Interviewer: The target is the bacterial molybdopterin synthase sulfur carrier subunit: MAHVTITAALARYTNGKTEFEYPNVATIRQLIRAFSDEFPDIKPHLEEGVAFAIDGQLFQEALLEPIQPDSEVHILPQIGGG

The starting design is a 78-residue minibinder: SEEEALLRRRLSRRAKRVRSRAITELVDYFEENPDGSREALRRKFEEIIAQVRREVRDPLDARSIELNLRPIYRYFAQ

This is the structural model for those sequences.
Amino acid sequence: MAHVTITAALARYTNGKTEFEYPNVATIRQLIRAFSDEFPDIKPHLEEGVAFAIDGQLFQEALLEPIQPDSEVHILPQIGGG
Amino acid sequence: SEEEALLRRRLSRRAKRVRSRAITELVDYFEENPDGSREALRRKFEEIIAQVRREVRDPLDARSIELNLRPIYRYFAQ
Repeated sequence: MAHVTITAALARYTNGKTEFEYPNVATIRQLIRAFSDEFPDIKPHLEEGVAFAIDGQLFQEALLEPIQPDSEVHILPQIGGG
Repeated sequence: SEEEALLRRRLSRRAKRVRSRAITELVDYFEENPDGSREALRRKFEEIIAQVRREVRDPLDARSIELNLRPIYRYFAQ
């Protein structure tokens, strides 16, 4: 199960929940898809304006980045994005 | 290099939980203090790292966690 933590600013789209687990995701793209399928209103907010920390490593462009079955992913605000 | 080896280091389950909480705490602080000074953010980061060092028994795990968090801190401090 990949573990996902989102910022409090995004919790309005998830009924206040900030931690999630998703099975069978191998890339950030797959993770975003699974998350957006569960919470459709969050989708535009995951497509821009966010960065990712994957197992502690920061990626500002993460879409194709691989993740492990037990990866810990943090979704962060993007700085300077305008 | 030693830093590259530390970044590749496999953390214990406990150390991974400590890292996850430390990242969450840094992000929450940044978002809760959008008008905060760079100095206040620096003090918060140092407080978080000090707590990591207290919670993590293996000093190499603690250094690995700090190497993970420092780029995130710098990203928010820009």

Designer: Every structure here, and every gain, loss or tie, is a computational estimate rather than a measurement.

Interviewer: True or false: the binder variant S20D/F30M would outperform the starting design.

Designer: False, it is predicted to underperform badly. The binder's S20 makes a backbone hydrogen bond to target H74, and its F30 rests against target P77 and I79. The variant cannot be placed reliably on the target, and neither substitution can be blamed alone.

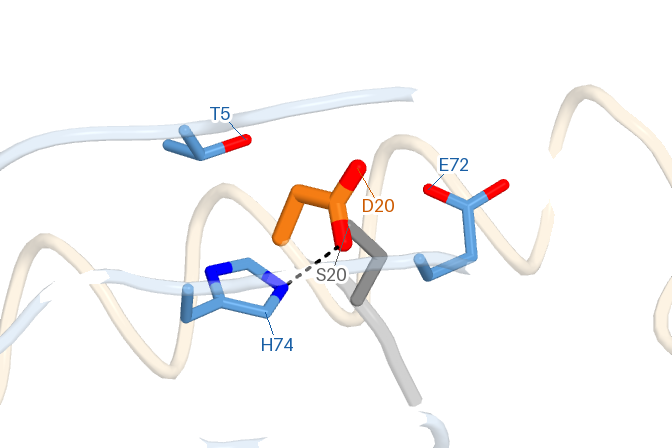
S20D near target T5, E72 and H74, with the old side chain gray, the new one orange and target residues blue. Throughout, dashed lines are the polar contacts of just the one model drawn; the text follows the consensus of the predictions, so the two can differ.

Interviewer: Is R19H/Y75G likely to make the binder stickier?

Designer: No, it is predicted to be far less sticky. The binder's R19 hydrogen-bonds to the backbone of target D55, while its Y75 lies against target L58, Q60, Q78 and I79. Histidine shortens the reach, and glycine removes the ring and may loosen the helix. No dependable binding arrangement emerges.

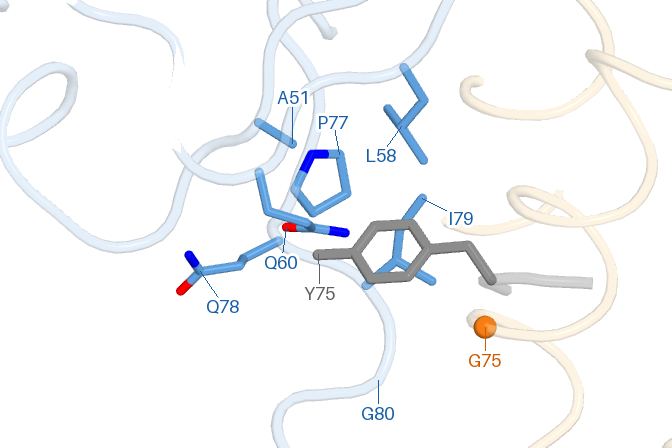
Y75G with target L58, Q60, Q78 and I79.

Interviewer: Should S20L/Y75I be considered a gain-of-binding variant?

Designer: No, it shows a large computed loss. Leucine adds bulk beside target H74, and isoleucine lacks the length and hydroxyl of the tyrosine, which hydrogen-bonds to the backbone of target I79. Either could hurt, but the modelled complex is too uncertain to say.

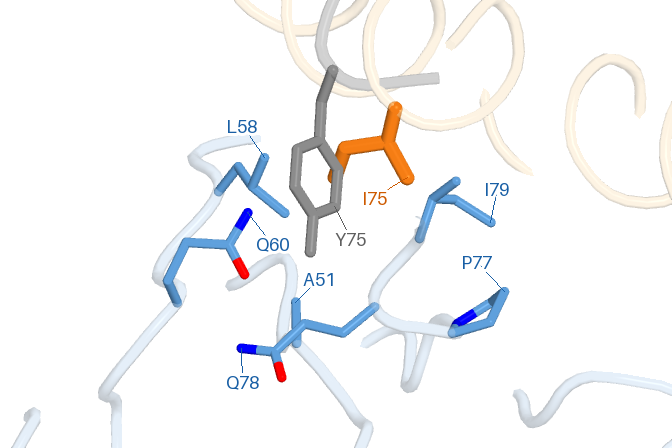
Y75I with target L58, Q60, Q78 and I79.

Interviewer: True or false: I23M would bind better than the starting design.

Designer: False, it is expected to bind far worse. The binder's I23, on helix 2, sits against target H74. Methionine keeps that contact and reaches target G56, but binder E31 loses its hydrogen bond to target T7, and binder Y75 leaves target Q60. The longer chain may push the interface out of alignment.

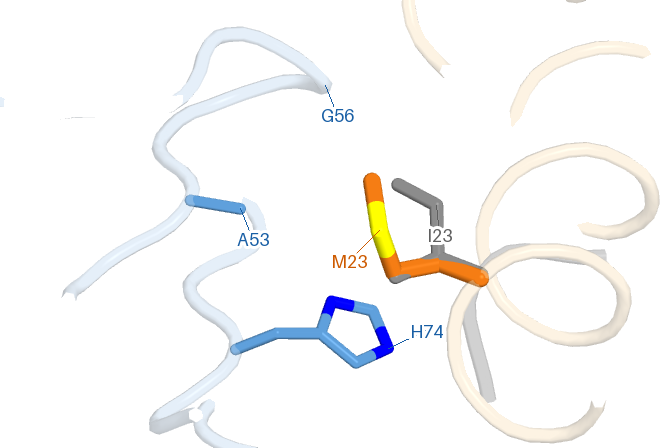
I23M beside target A53, G56 and H74.

Interviewer: Is I23V likely to make it stickier?

Designer: No, predicted binding falls steeply. Valine still meets target H74, while binder R19 trades contact with target G56 for a salt bridge to target E72. These shifts hardly explain so large a drop, though the two variants together suggest a space closely fitted to isoleucine.

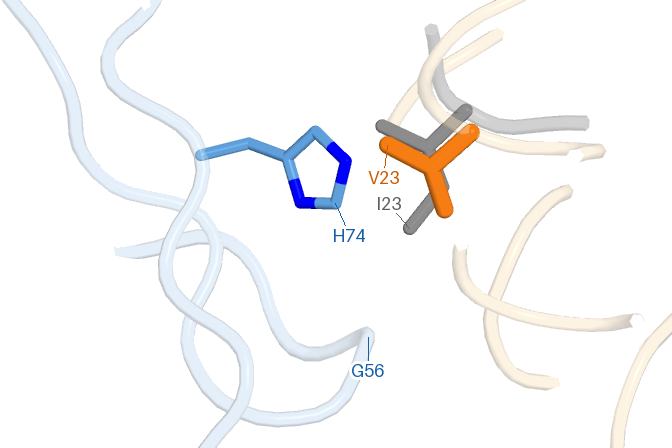
I23V beside target G56 and H74.

Interviewer: Does R19H alone count as a gain of binding?

Designer: No, it loses binding in the model. Arginine lies along target D55 and G56 and hydrogen-bonds to the D55 backbone. Histidine keeps only the G56 contact, probably because it is too short to bond to that loop.

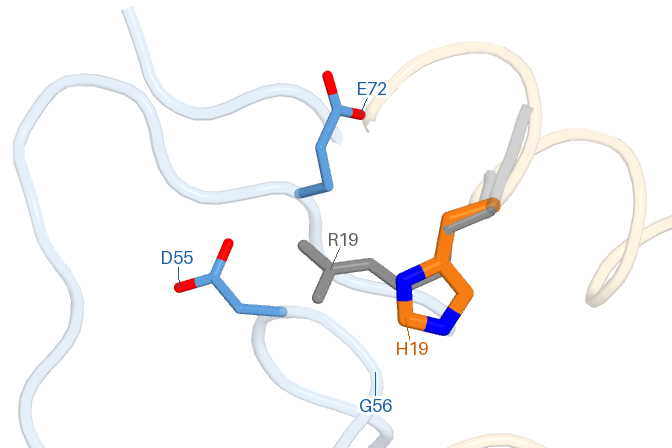
R19H near target D55, G56 and E72.

Interviewer: True or false: F76M would outperform the starting design.

Designer: True, by a wide predicted margin, and this variant becomes the working design. On helix 4, methionine meets target P77 and I79 just as phenylalanine does, while binder F30 loses contact with I79. A flexible chain may fit this nonpolar patch more comfortably here, but the contacts alone do not explain the gain.

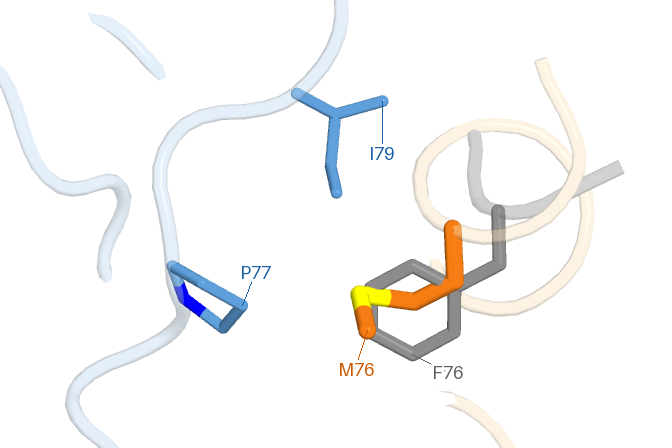
F76M beside target P77 and I79.

Interviewer: Is T24I likely to make that working design stickier?

Designer: No, it is expected to be less sticky. The binder's T24 hydrogen-bonds to target H74. Isoleucine touches target T5, T7 and H74 but cannot make that bond, and binder S20 loses its backbone bond to H74 too. New contacts elsewhere, including a salt bridge from binder R19 to target E72, apparently do not compensate.

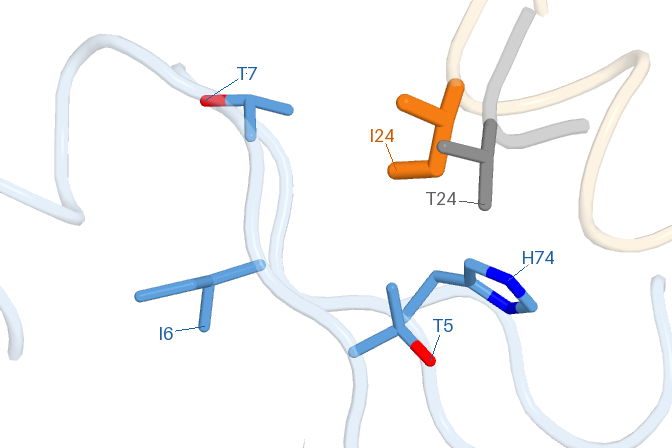
T24I with target T5, T7 and H74.

Interviewer: Should Y75W be considered a gain-of-binding variant?

Designer: No, the computed loss is large. In the working design, Y75 contacts target A51, L58, Q60, L76 and I79 and hydrogen-bonds to the target backbone at P77 and I79. Tryptophan keeps those neighbours and adds target Q78, but drops the P77 bond. Tyrosine's shape and hydroxyl seem to matter more than ring size.

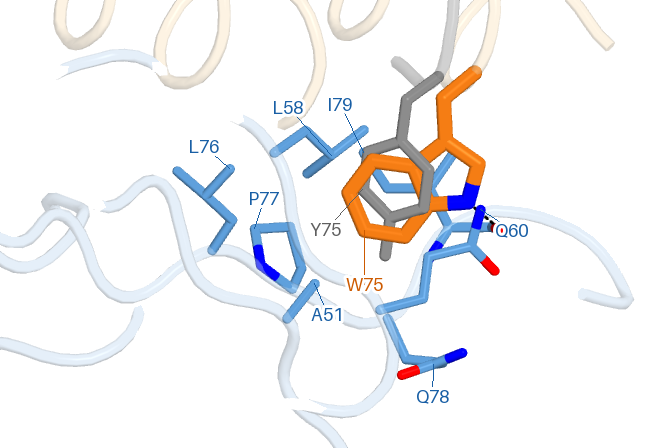
Y75W among target A51, L58, Q60, P77 and I79.

Interviewer: True or false: I72Y/Y75R would outperform the working design.

Designer: False, it is predicted to fall far behind. The binder's I72 only grazes the target, whereas tyrosine there bonds to the backbone of target G56 and meets L58 and L76. Arginine at binder position 75, however, keeps only target Q60 and I79. Losing that ring plausibly outweighs the additions, though the two effects are not separated.

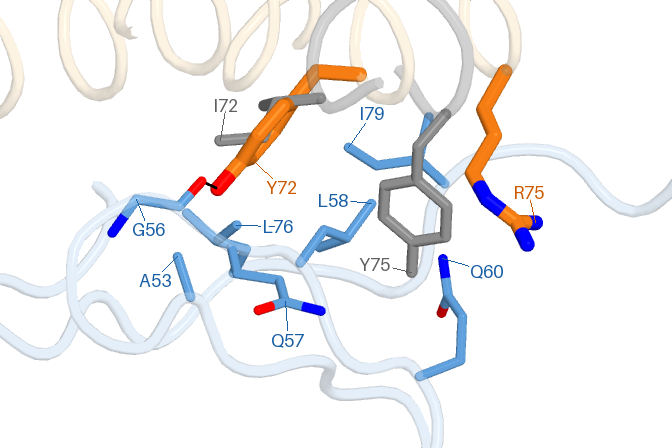
I72Y/Y75R with target G56, L58, Q60, L76 and I79.

Interviewer: Is Y75T likely to make the binder stickier?

Designer: No, modelled binding weakens. Of the tyrosine's partners, threonine retains only target I79, and the backbone hydrogen bonds disappear. Binder F30 and I72 pick up target I79 and L58 respectively, which seems too little to replace the ring.

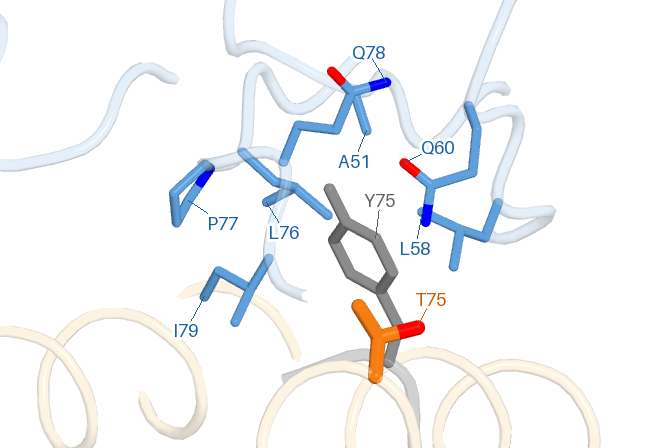
Y75T with target A51, L58, Q60 and I79.

Interviewer: Would you class I72L/M76F as a gain of binding?

Designer: No, as a large predicted loss. Leucine, like isoleucine, only brushes target L58 and L76. Phenylalanine keeps target P77 and I79, and binder F30 gains both. The result fits with undoing F76M, although leucine may contribute.

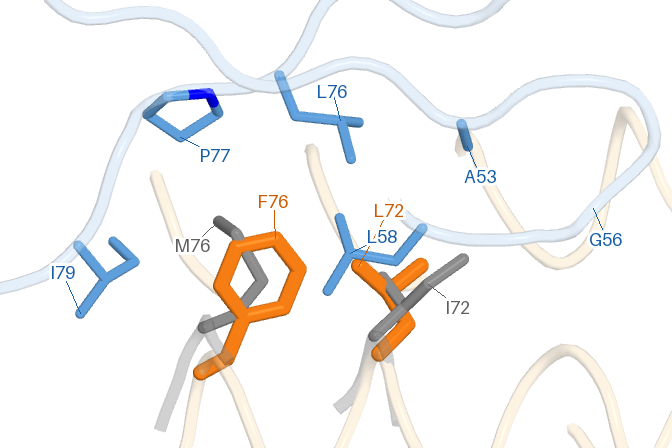
I72L/M76F near target L58, L76, P77 and I79.

Interviewer: True or false: S20E/Y75N would beat the working design.

Designer: False, it is expected to bind far worse. Glutamate puts a longer, charged chain where serine hydrogen-bonds to target H74, and asparagine is probably too small and polar to cover the tyrosine's patch. With no trustworthy placement for the variant, both explanations are tentative.

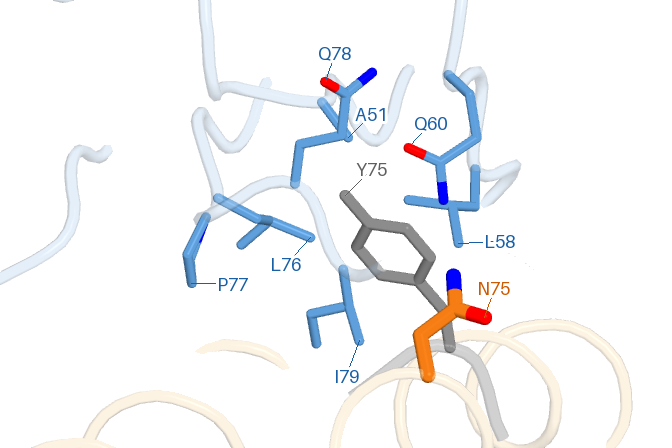
Y75N with target A51, L58, Q60 and I79.

Interviewer: Is V27A/P34R likely to make the binder stickier?

Designer: Yes, it is predicted to be stickier, and both substitutions join F76M in the working design. Valine rests on target L76, whereas alanine only skims target T7 and L76. Neither proline nor arginine at binder loop position 34 holds a steady contact. Binder I72 gains target L58, so the helices may settle differently, but neither substitution can take sole credit.

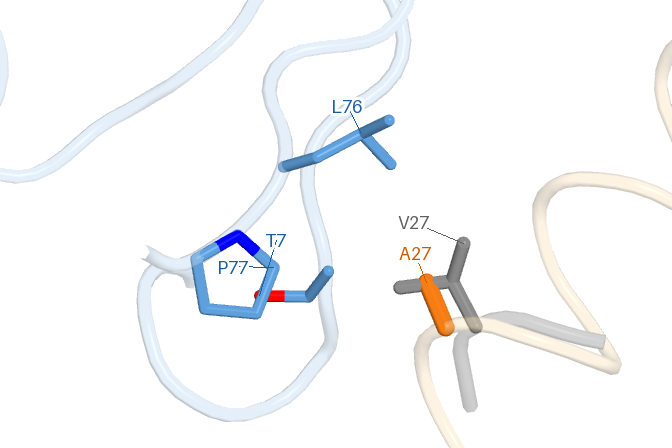
V27A near target T7, L76 and P77.

Interviewer: Should Q78E in the binder be considered a gain-of-binding variant?

Designer: No, computed binding declines. The binder's terminal glutamine has no stable partner in the working design, and glutamate makes only glancing contact with target G80 and G81. Extra negative charge near the target's own C-terminus might be unwelcome, but the contacts give no clear cause.

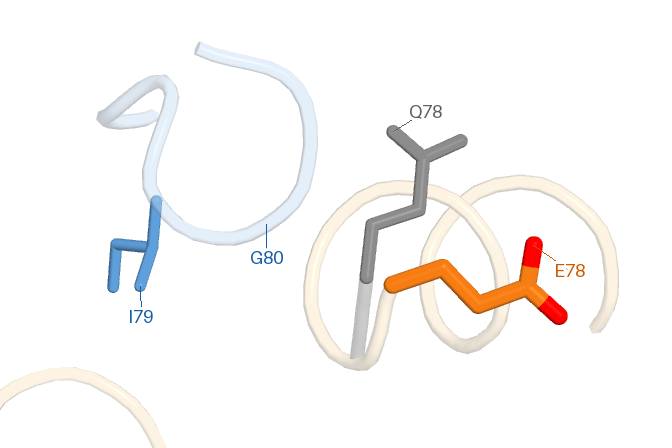
Binder Q78E near target I79 and G80.

Interviewer: True or false: R19H/M76F would outperform the working design.

Designer: False, the two roughly tie in the predictions. Histidine again loses target D55, and binder E31 loses its bond to target T7. Phenylalanine exchanges target I79 for L76 and P77, binder A27 and F30 gain target P77, and binder I23 gains target A53. That packing may offset the losses, suggesting that the cost of these residues depends on their surroundings.

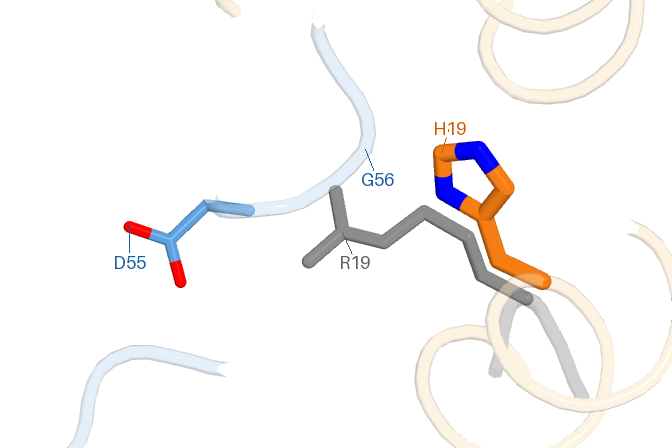
R19H beside target D55 and G56.

Interviewer: Is I23S/Y75T likely to make the binder stickier?

Designer: No, it is predicted to be much less sticky. Small polar residues replace the isoleucine against target H74 and the tyrosine against target A51, L58 and Q60. This probably strips packing from both contacting helices, and the variant finds no reliable position on the target.

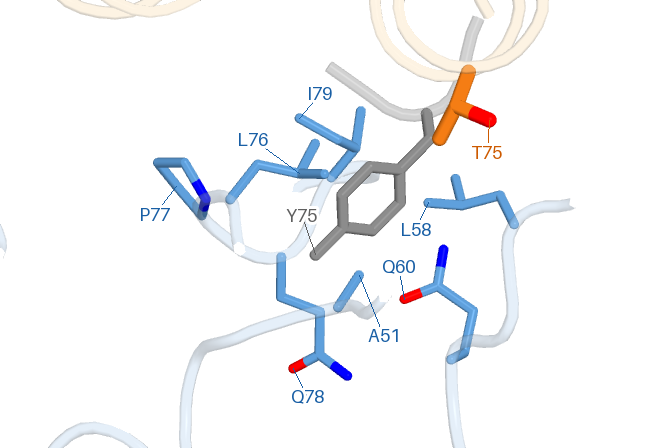
Y75T with target A51, L58 and Q60.

Interviewer: Does E31A qualify as a gain-of-binding variant?

Designer: No, its computed effect is about neutral. The binder's E31 hydrogen-bonds to target T7 and the backbone of target A9, while alanine scarcely reaches A9. Binder I72 also loses target L58 and L76. The glutamate's bonds may be worth little more than the bonds to water they replace.

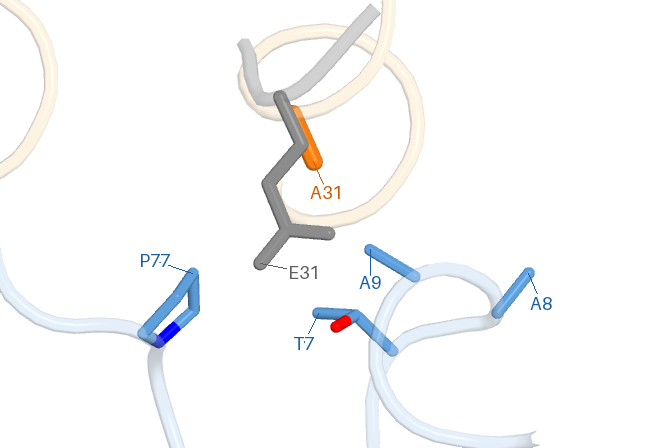
E31A near target T7, A8 and A9.

Interviewer: True or false: E31A/E39R would outperform the working design.

Designer: True, it is predicted to bind better, and both substitutions are kept. Alanine gives up the hydrogen bonds but sits against target T7, while binder A27 and F30 gain target P77. Binder position 39, on helix 3, has no lasting target contact before or after. Since E31A alone ties, E39R appears to help, at least in this pairing, perhaps through overall charge.

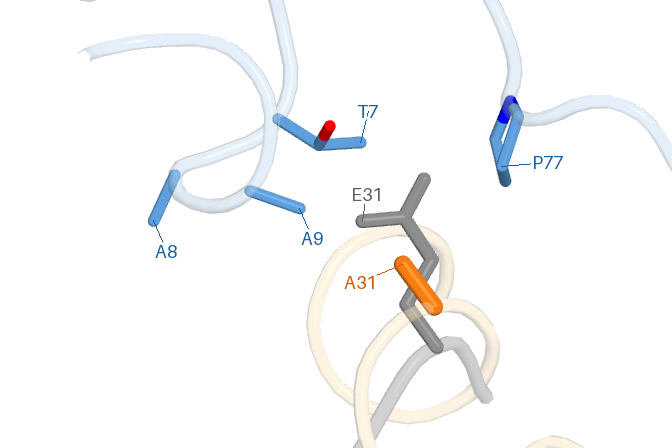
E31A with target T7, A8, A9 and P77.

Interviewer: Which design comes out best overall?

Designer: The one carrying V27A/E31A/P34R/E39R/F76M. It has a confidently modelled interface and is predicted to bind far better than the start: SEEEALLRRRLSRRAKRVRSRAITELADYFAENRDGSRRALRRKFEEIIAQVRREVRDPLDARSIELNLRPIYRYMAQ

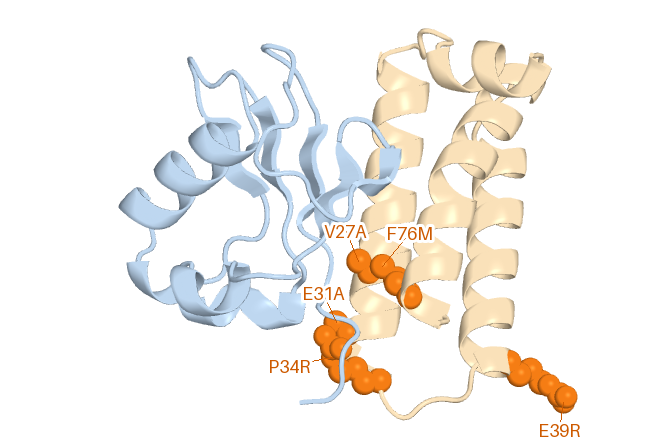
The final complex, with the target pale blue, the binder pale orange and side chains that differ from the start as orange spheres.

Interviewer: What does this target want from a binder?

Designer: The predictions favor a close fit around target H74 from helix 2, with small hydrogen-bonding residues at binder positions 20 and 24 and isoleucine at 23. Binder R19 supplies the reach to the backbone of target D55, although histidine is tolerated in one combination.

On helix 4, they favor tyrosine at 75, spread across target A51, L58, Q60 and I79, and every variant replacing it fares worse. Target P77 and I79 suit nonpolar partners, here binder F30 and M76, with methionine's advantage depending on context. Alanines at binder positions 27 and 31 do well alongside arginines at 34 and 39, and in the final model R34 hydrogen-bonds to the backbone of target Q78.

They argue against resizing binder I23, removing the hydroxyl of its T24 or making its last residue acidic. Extra contacts are a poor guide here, since several variants gain them and still lose predicted binding.